User: The target is a NadR/Ttd14 AAA domain-containing protein from Aquimarina.

Its sequence is: MPKRYIITGAPGTGKTSLIQALQANGHSCFSEISRKIILEQQQIKSNKTPWGDLPGFANLVYLQTLKELQLPLQENSYVDRGLPDIIAYLKAKSYPIPEYLSDFPFKTHYASTVFLMPPWEEIYINDPQRPQSFIEAQCIHKHLIEVYQNFNFTIEIAPKTTLTKRVDFIQSFI

The starting design, a 73-residue minibinder, is: GLSERARDMLFFLLDFFPELEDLREAMRSYRENHGNDPAFLELVEYLRDEGQLGQFMPPEDIAAQEAAEAAEQ

Structure prediction before any mutation:
């Protein structure tokens, strides 16, 4: 049975480059859902964005994720962030977690292994708010670990190394 | 620094729009649809003062933003 493998990580951890490398190698990948949602909400002048109404944004991510999870898989696929990620953001901002997320059967939809891209200082060299962005990334990283552990995923933290070696690492588990 | 909301805006923009052209599209969309949002205006001024606004807006968008700011004064 083909499975959905979550690739996640805090901002600036190289997740986008990794997904692009997997796609370039011919792997099936599902694009990050939130980007389109944010643009659509901006277009209709809605505040349901991560920096606005985060709980409302979370609901939109959930609804769009449900549609994606109904698609049949022909092969093992990598997913650019999993639905549990939105719980980590809600927790980081001290919002309560709604039952539709806390009771969701994540393990029936996702492979048990999740690949977590760790933050490291060299990534943030050219960030306009480098010290603060790294601190926030470390905070999200800790929340991601807590959330995925709570839902009984096996977390595999990618090594802090070249893109090619990170691709090899991920493929060694599949 | 930035207020909490403007800091969140910066954090999540960089998180969800890591590619230059996607980031500029999101900034343009926000300016066009939420341009009077105090958090957005705070973020623009912060990025301008840091010399980083060009990463988030192409020259034509910077000019449009400056014209809008002048009209609000």
């Amino acid at each position: 049975m083909p499975k959905r493998y979550i690739i996640t990580g805090a901002p600036g951890t190289g997740k986008t480059s990794l997904i692009q490398a997997l796609q370039a190698n011919g792997h099936s990948c599902f694009s990050e859902i939130s980007r389109k949602i944010i643009l659509e909400q901006q277009q209709i002048k809605s505040n349901k964005t991560p920096w606005g109404d985060l709980p409302g944004f979370a609901n939109l991510v959930y609804l769009q994720t449900l549609k994606e999870l109904q698609l049949p898989l022909q092969e093992n696929s990598y997913v650019d962030r999993g639905l549990p990620d939105i719980i980590a953001y809600l927790k980081a901002k001290s919002y309560p977690i709604p039952e539709y997320l806390s009771d969701f059967p994540f393990k029936t939809h996702y492979a048990s292994t999740v690949f977590l891209m760790p933050p490291w200082e060299e990534i943030y060299i050219n960030d306009p708010q480098r010290p603060q962005s790294f601190i926030e990334a470390q905070c999200i990283h800790k929340h991601l670990i807590e959330v995925y552990q709570n839902f009984n995923f096996t977390i595999e933290i990618a090594p802090k190394t070249t893109l090619t070696k990170r691709v090899d690492f991920i493929q060694s588990f599949i | 620094g930035l207020s909490e909301r403007a800091r969140d805006m910066l954090f999540f923009l960089l998180d969800f729009f890591p590619e230059l052209e996607d980031l500029r599209e999101a900034m343009r969309s926000y300016r066009e649809n939420h341009g009077n949002d105090p958090a957005f205006l705070e973020l623009v001024e912060y990025l301008r003062d840091e010399g980083q606004l060009g990463q988030f807006m192409p020259p034509e968008d910077i000019a449009a933003q400056e014209a809008a700011e002048a009209a609000e004064q």

What site does it occupy?

Reply: The site combines nonpolar target residues, including Pro11, Ile38, Leu39, Pro50 and Trp51, with polar ones such as Glu32, Gln42, Arg81 and Lys93. The binder covers much of it with helix 1 and the following loop, while its helix 2 runs past target Gln42. The structures and all effects on binding are computed predictions, not measurements.

User: What does the binder mutation Q55L do?

Reply: Predicted affinity is about the same. In helix 4, Gln55 only grazes target Pro128, while leucine rests against target Gln129. That contact brings no evident benefit, so the start remains the running best, which changes only when a mutant outranks it.

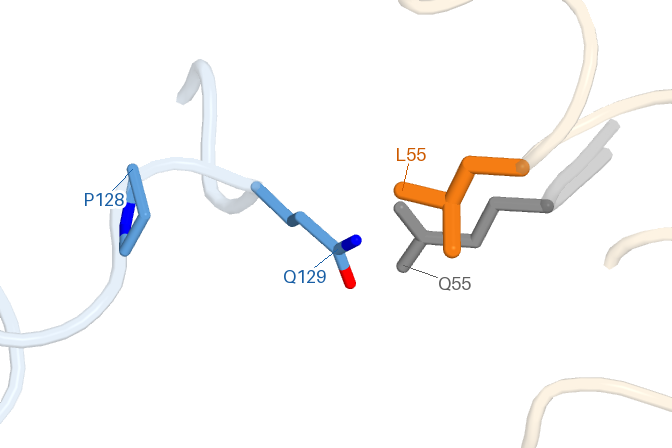
Q55L is shown with the old side chain in gray, the new one in orange, and target Pro128 and Gln129 in blue. The close-ups each come from a single predicted structure, whose polar contacts are dashed; a bond that most other predictions lack is treated as absent in the text.

User: What about H34F?

Reply: This mutant ranks better and becomes the running best. In the loop after helix 2, both histidine and phenylalanine lie against target Gln42 and Lys45. The less polar ring may suit the hydrocarbon stretches of those side chains better.

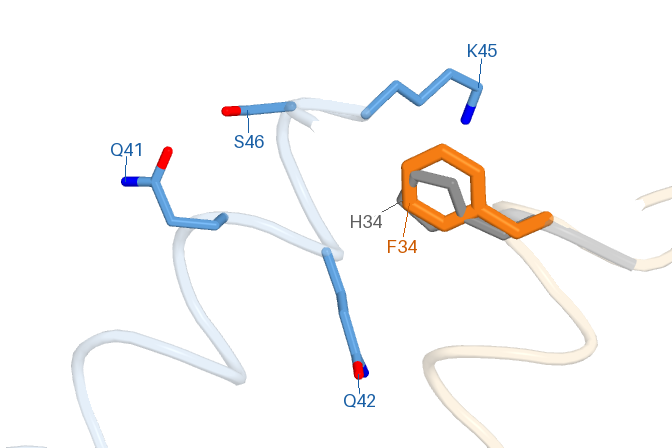
H34F is shown with target Gln42, Lys45 and Ser46.

User: And A26T together with Q52L?

Reply: Predicted affinity is lower. In helix 2, Thr26 keeps alanine's backbone hydrogen bond to target Gln42 and also bonds to it through the side chain, but binder Phe17 loses target Leu39. Position 52, in helix 4, only brushes the target either way. Threonine may crowd its surroundings, though either mutation could be responsible.

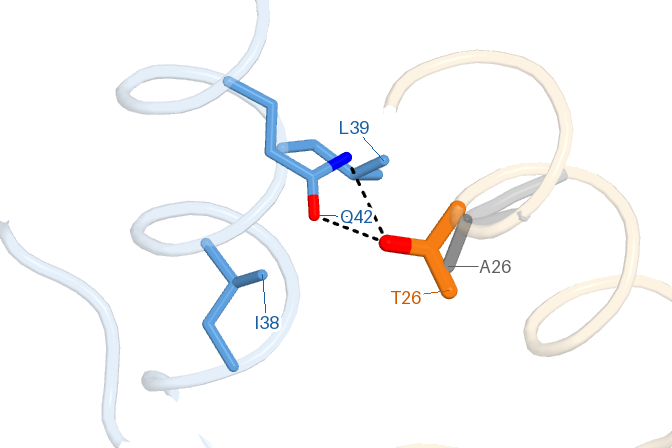
A26T appears beside target Ile38, Leu39 and Gln42.

User: How does L23A with F34N fare?

Reply: It ranks worse. Asn34 hydrogen-bonds to the backbone of target Gln42 but gives up the ring's packing against that residue and target Lys45. Position 23, in helix 2, has no stable target contact before or after, although alanine could weaken the binder's own core. The two effects cannot be separated.

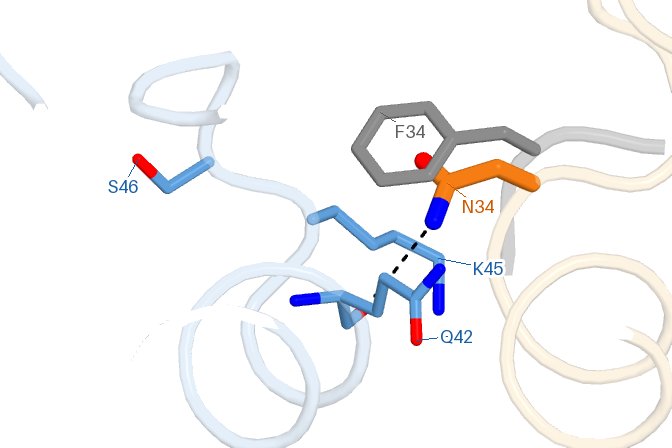
F34N is drawn with target Gln42, Lys45 and Ser46.

User: What happens with F17K?

Reply: Predicted affinity is far lower. Phe17, in the loop after helix 1, nestles against target Arg35, Ile38 and Leu39. The lysine mutant cannot be placed reliably, so its contacts are unknown. A charged group is probably a poor cover for this largely nonpolar patch.

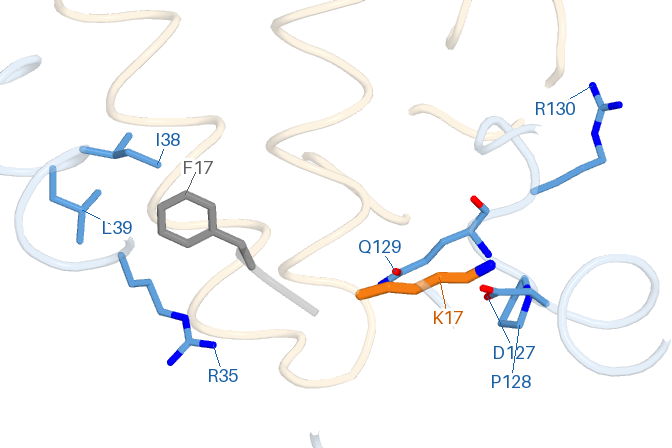
F17K is laid onto the earlier design's pose, near target Arg35, Ile38 and Leu39.

User: And F16E, next door?

Reply: The mutant ranks far worse. At the end of helix 1, Phe16 fits among target Glu32, Ser34, Ile38 and Pro50. Glutamate still touches target Ile38 and forms a salt bridge with target Arg81, but it loses the other packing and approaches the like charge of target Glu32. Those costs seem to outweigh the bridge.

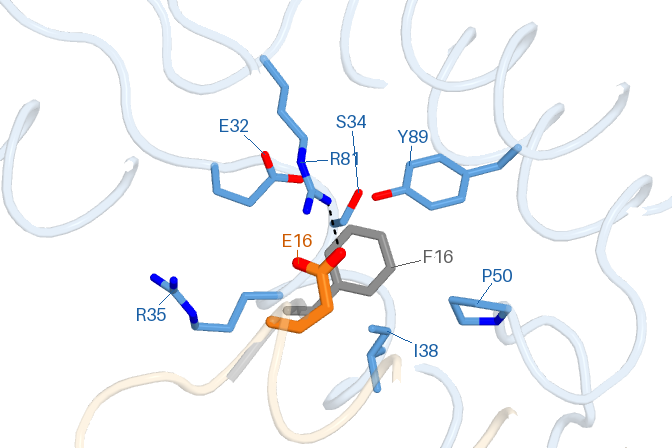
F16E is shown among target Glu32, Ile38, Pro50 and Arg81.

User: What do E4S and S29R do together?

Reply: They give much lower predicted affinity. In helix 1, Ser4 loses glutamate's salt bridge to target Lys93. In helix 2, Arg29 trades serine's hydrogen bond to target Gln42 for one to the backbone of target Leu39, and leans on both residues. The lost charge pair, the added bulk or both could matter.

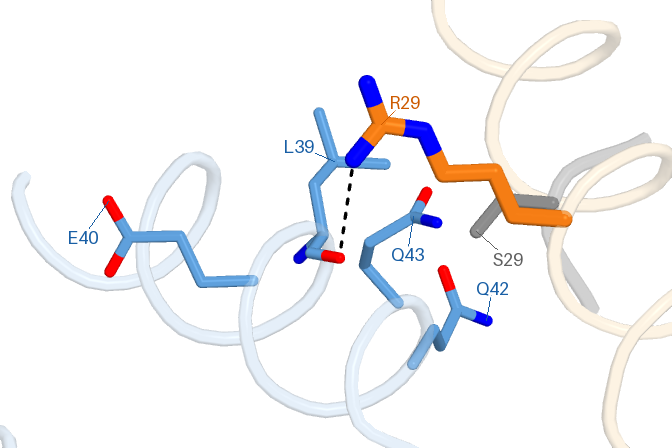
S29R appears with target Leu39, Gln42 and Gln43.

User: How about M9W?

Reply: It ranks worse. Both side chains reach from helix 1 to target Trp51, but in the mutant, binder Asp8 loses that residue and binder Arg7 no longer rests against target Glu136. The rigid ring may nudge the helix where flexible methionine adapts.

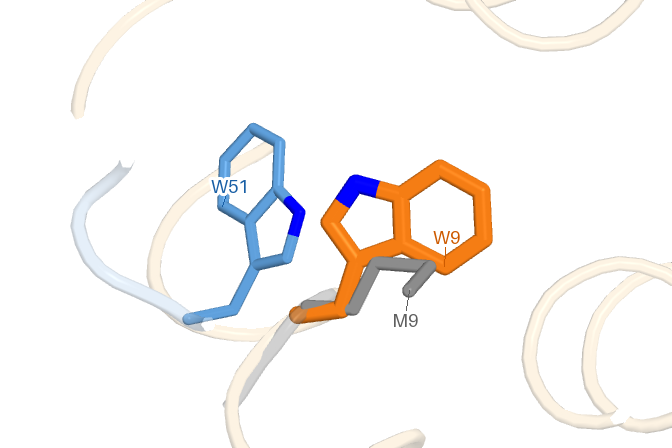
M9W is drawn beside target Trp51.

User: And F17V with E19Y?

Reply: This pair ranks far worse. In the running best, the loop sets Phe17 against target Arg35, Ile38 and Leu39, while binder Glu19 touches target Thr16 and hydrogen-bonds to target Gln20. The mutant has no trustworthy placement. Losing the ring is a plausible cause, as with F17K, but tyrosine may contribute.

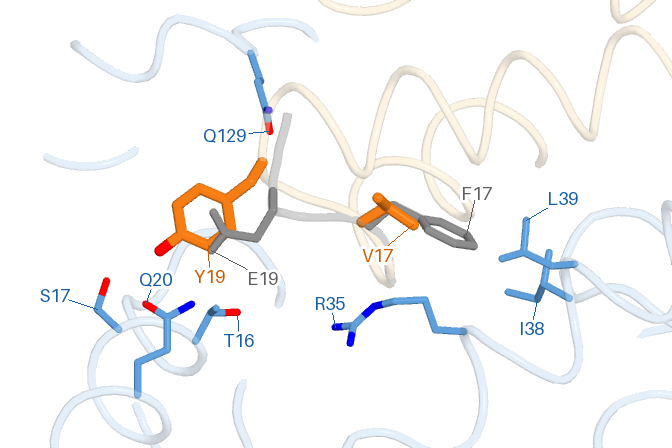
F17V and E19Y are laid onto the earlier design's pose, near target Thr16, Gln20, Ile38 and Leu39.

User: What about L10R with G35P?

Reply: Predicted affinity is higher, and both mutations join H34F in the running best. In helix 1, leucine's contact with target Pro131 gives way to a salt bridge from Arg10 to target Asp127. Binder Tyr46 also gains a hydrogen bond to target Gln129. Position 35 makes no lasting target contact either way, but proline may stiffen its loop, so neither mutation can take sole credit.

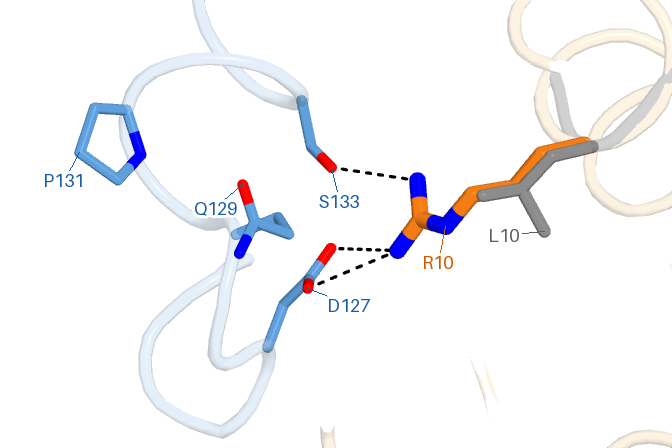
L10R is shown with target Asp127, Gln129 and Pro131.

User: How does A26F compare?

Reply: It ranks far worse. Phenylalanine keeps the backbone hydrogen bond to target Gln42 and adds packing against target Ile38, Leu39, Gln42 and Trp51. However, binder Asn33 loses its hold on target Gln42 and Lys45. The ring may wedge helix 2 out of position, which would fit the result for the mutant containing A26T.

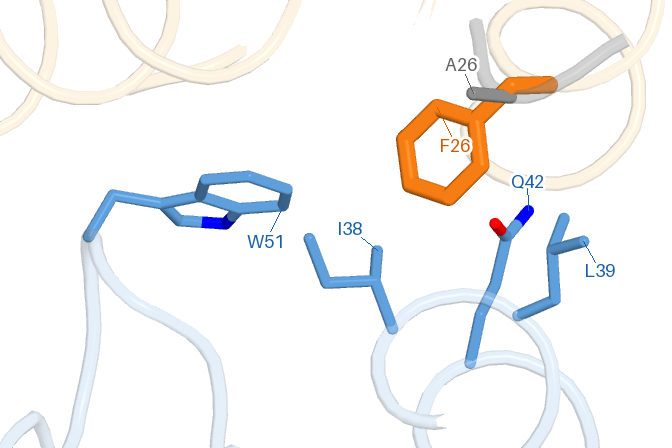
A26F appears among target Ile38, Leu39, Gln42 and Trp51.

User: And S29P?

Reply: Predicted affinity is lower. Serine's hydrogen bond to target Gln42 disappears, and proline only skims target Gln43. Proline also lacks the backbone NH used in helical hydrogen bonding, so it may distort helix 2.

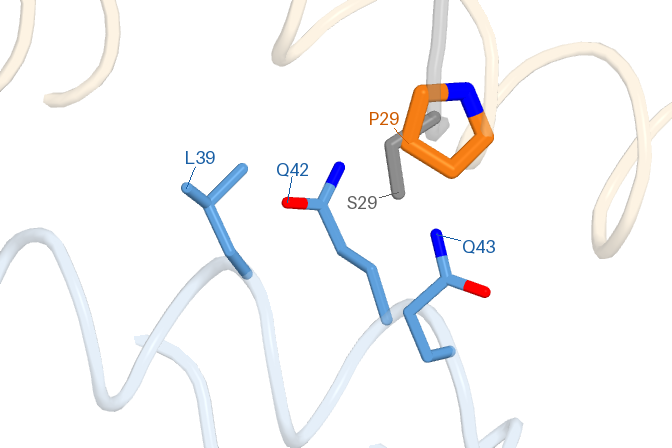
S29P is drawn with target Leu39, Gln42 and Gln43.

User: What comes of L13G with F16V?

Reply: The result is far lower predicted affinity. In helix 1, Gly13 loses leucine's contact with target Trp51. Val16 still meets target Ser34 and Ile38 but no longer reaches target Glu32, Pro50 or Arg81. Both mutations remove nonpolar bulk, and glycine may also loosen the helix.

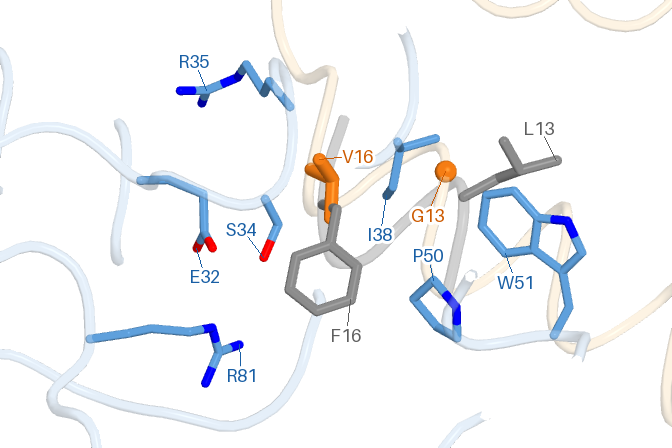
L13G and F16V are shown with target Ser34, Ile38, Pro50 and Trp51.

User: And R10N with F16E?

Reply: This mutant ranks far worse. Asn10 loses the salt bridge to target Asp127, while Glu16 again pairs with target Arg81 close to the negative target Glu32. F16E was very costly alone, so it probably explains much of the drop.

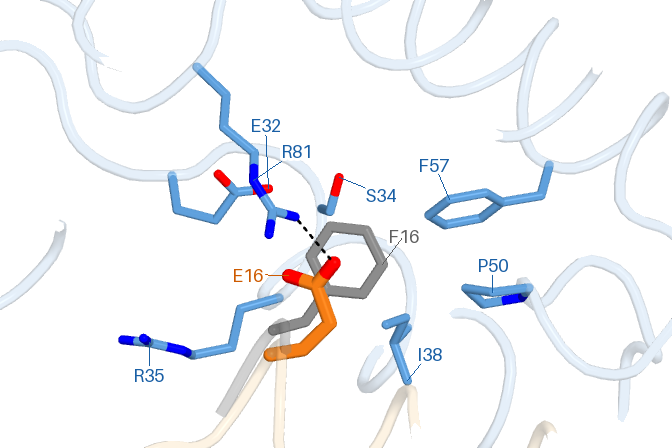
F16E appears with target Glu32, Ile38, Phe57 and Arg81.

User: What does F16R with D22T do?

Reply: Predicted affinity is much lower. Arg16 forms a salt bridge with target Glu32 and a hydrogen bond with target Ser34, but it leaves target Pro50 and sits near the positive target Arg81. In helix 2, Thr22 loses only aspartate's glancing contact with target Arg35. Its effect isn't isolated, but a pocket holding both charges seems to prefer a neutral ring to either charge.

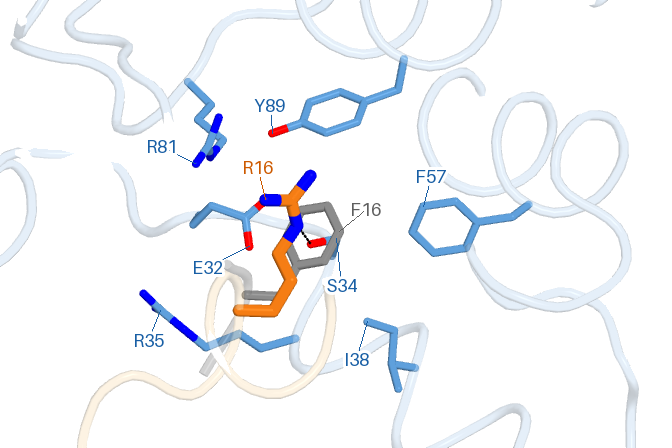
F16R is drawn among target Glu32, Ser34, Ile38 and Arg81.

User: How about Y30Q?

Reply: It ranks better and is carried into the running best. In helix 2, Tyr30 lies against target Gln42 and Trp51. Glutamine keeps the tryptophan contact and hydrogen-bonds to target Gln42, while binder Glu25 and Ser29 gain packing against target Leu39 and Gln42, respectively. The slimmer side chain may let the helix settle closer, although binder Arg10 loses its bridge to target Asp127.

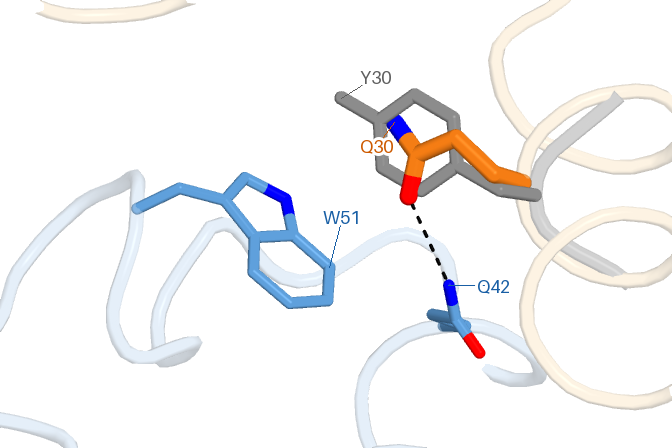
Y30Q is shown beside target Gln42 and Trp51.

User: And R10P?

Reply: That lowers predicted affinity. In the running best, Arg10 now pairs with target Glu136, whereas proline makes no consistent target contact. Binder Glu4 also loses its bridge to target Lys93, and binder Phe11 leaves target Pro11, suggesting that proline disturbs helix 1 as well as removing a charge.

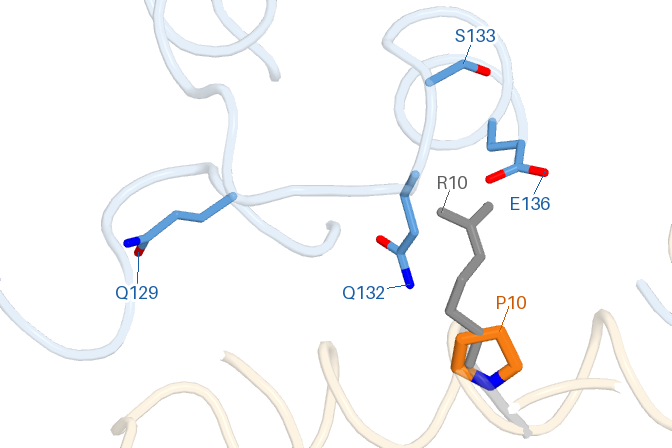
R10P appears with target Gln129, Gln132 and Glu136.

User: Which design is best overall?

Reply: The one carrying L10R, Y30Q, H34F and G35P. It ranks far better than the start, and its interface is predicted with confidence.

Its sequence is: GLSERARDMRFFLLDFFPELEDLREAMRSQRENFPNDPAFLELVEYLRDEGQLGQFMPPEDIAAQEAAEAAEQ

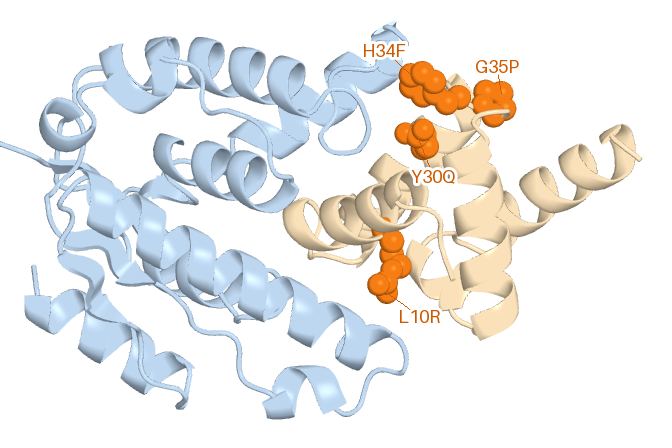
The whole final complex shows the target in pale blue and the binder in pale orange, with side chains that differ from the start as orange spheres.

User: What does this target want from a binder?

Reply: The predictions favor an aromatic center, with binder Phe16 in the pocket by target Ile38 and Pro50, and binder Phe17 over target Ile38 and Leu39. The binder's nonpolar Met9, Phe12 and Leu13 gather around target Trp51. Salt bridges flank this center, from binder Glu4 and Asp8 to target Lys93, binder Asp15 to target Arg81, and binder Arg10 to target Glu136, though their individual worth is unresolved.

Around target Gln42, the predictions favor a small residue at binder position 26, modestly sized hydrogen-bonding side chains at 29 and 30, and a nonpolar ring at 34. They argue against charged or smaller residues at 16 and 17, extra bulk at 9 or 26, and proline at helical positions 10 and 29. An added contact or salt bridge can still come with lower predicted affinity when the packing around it suffers.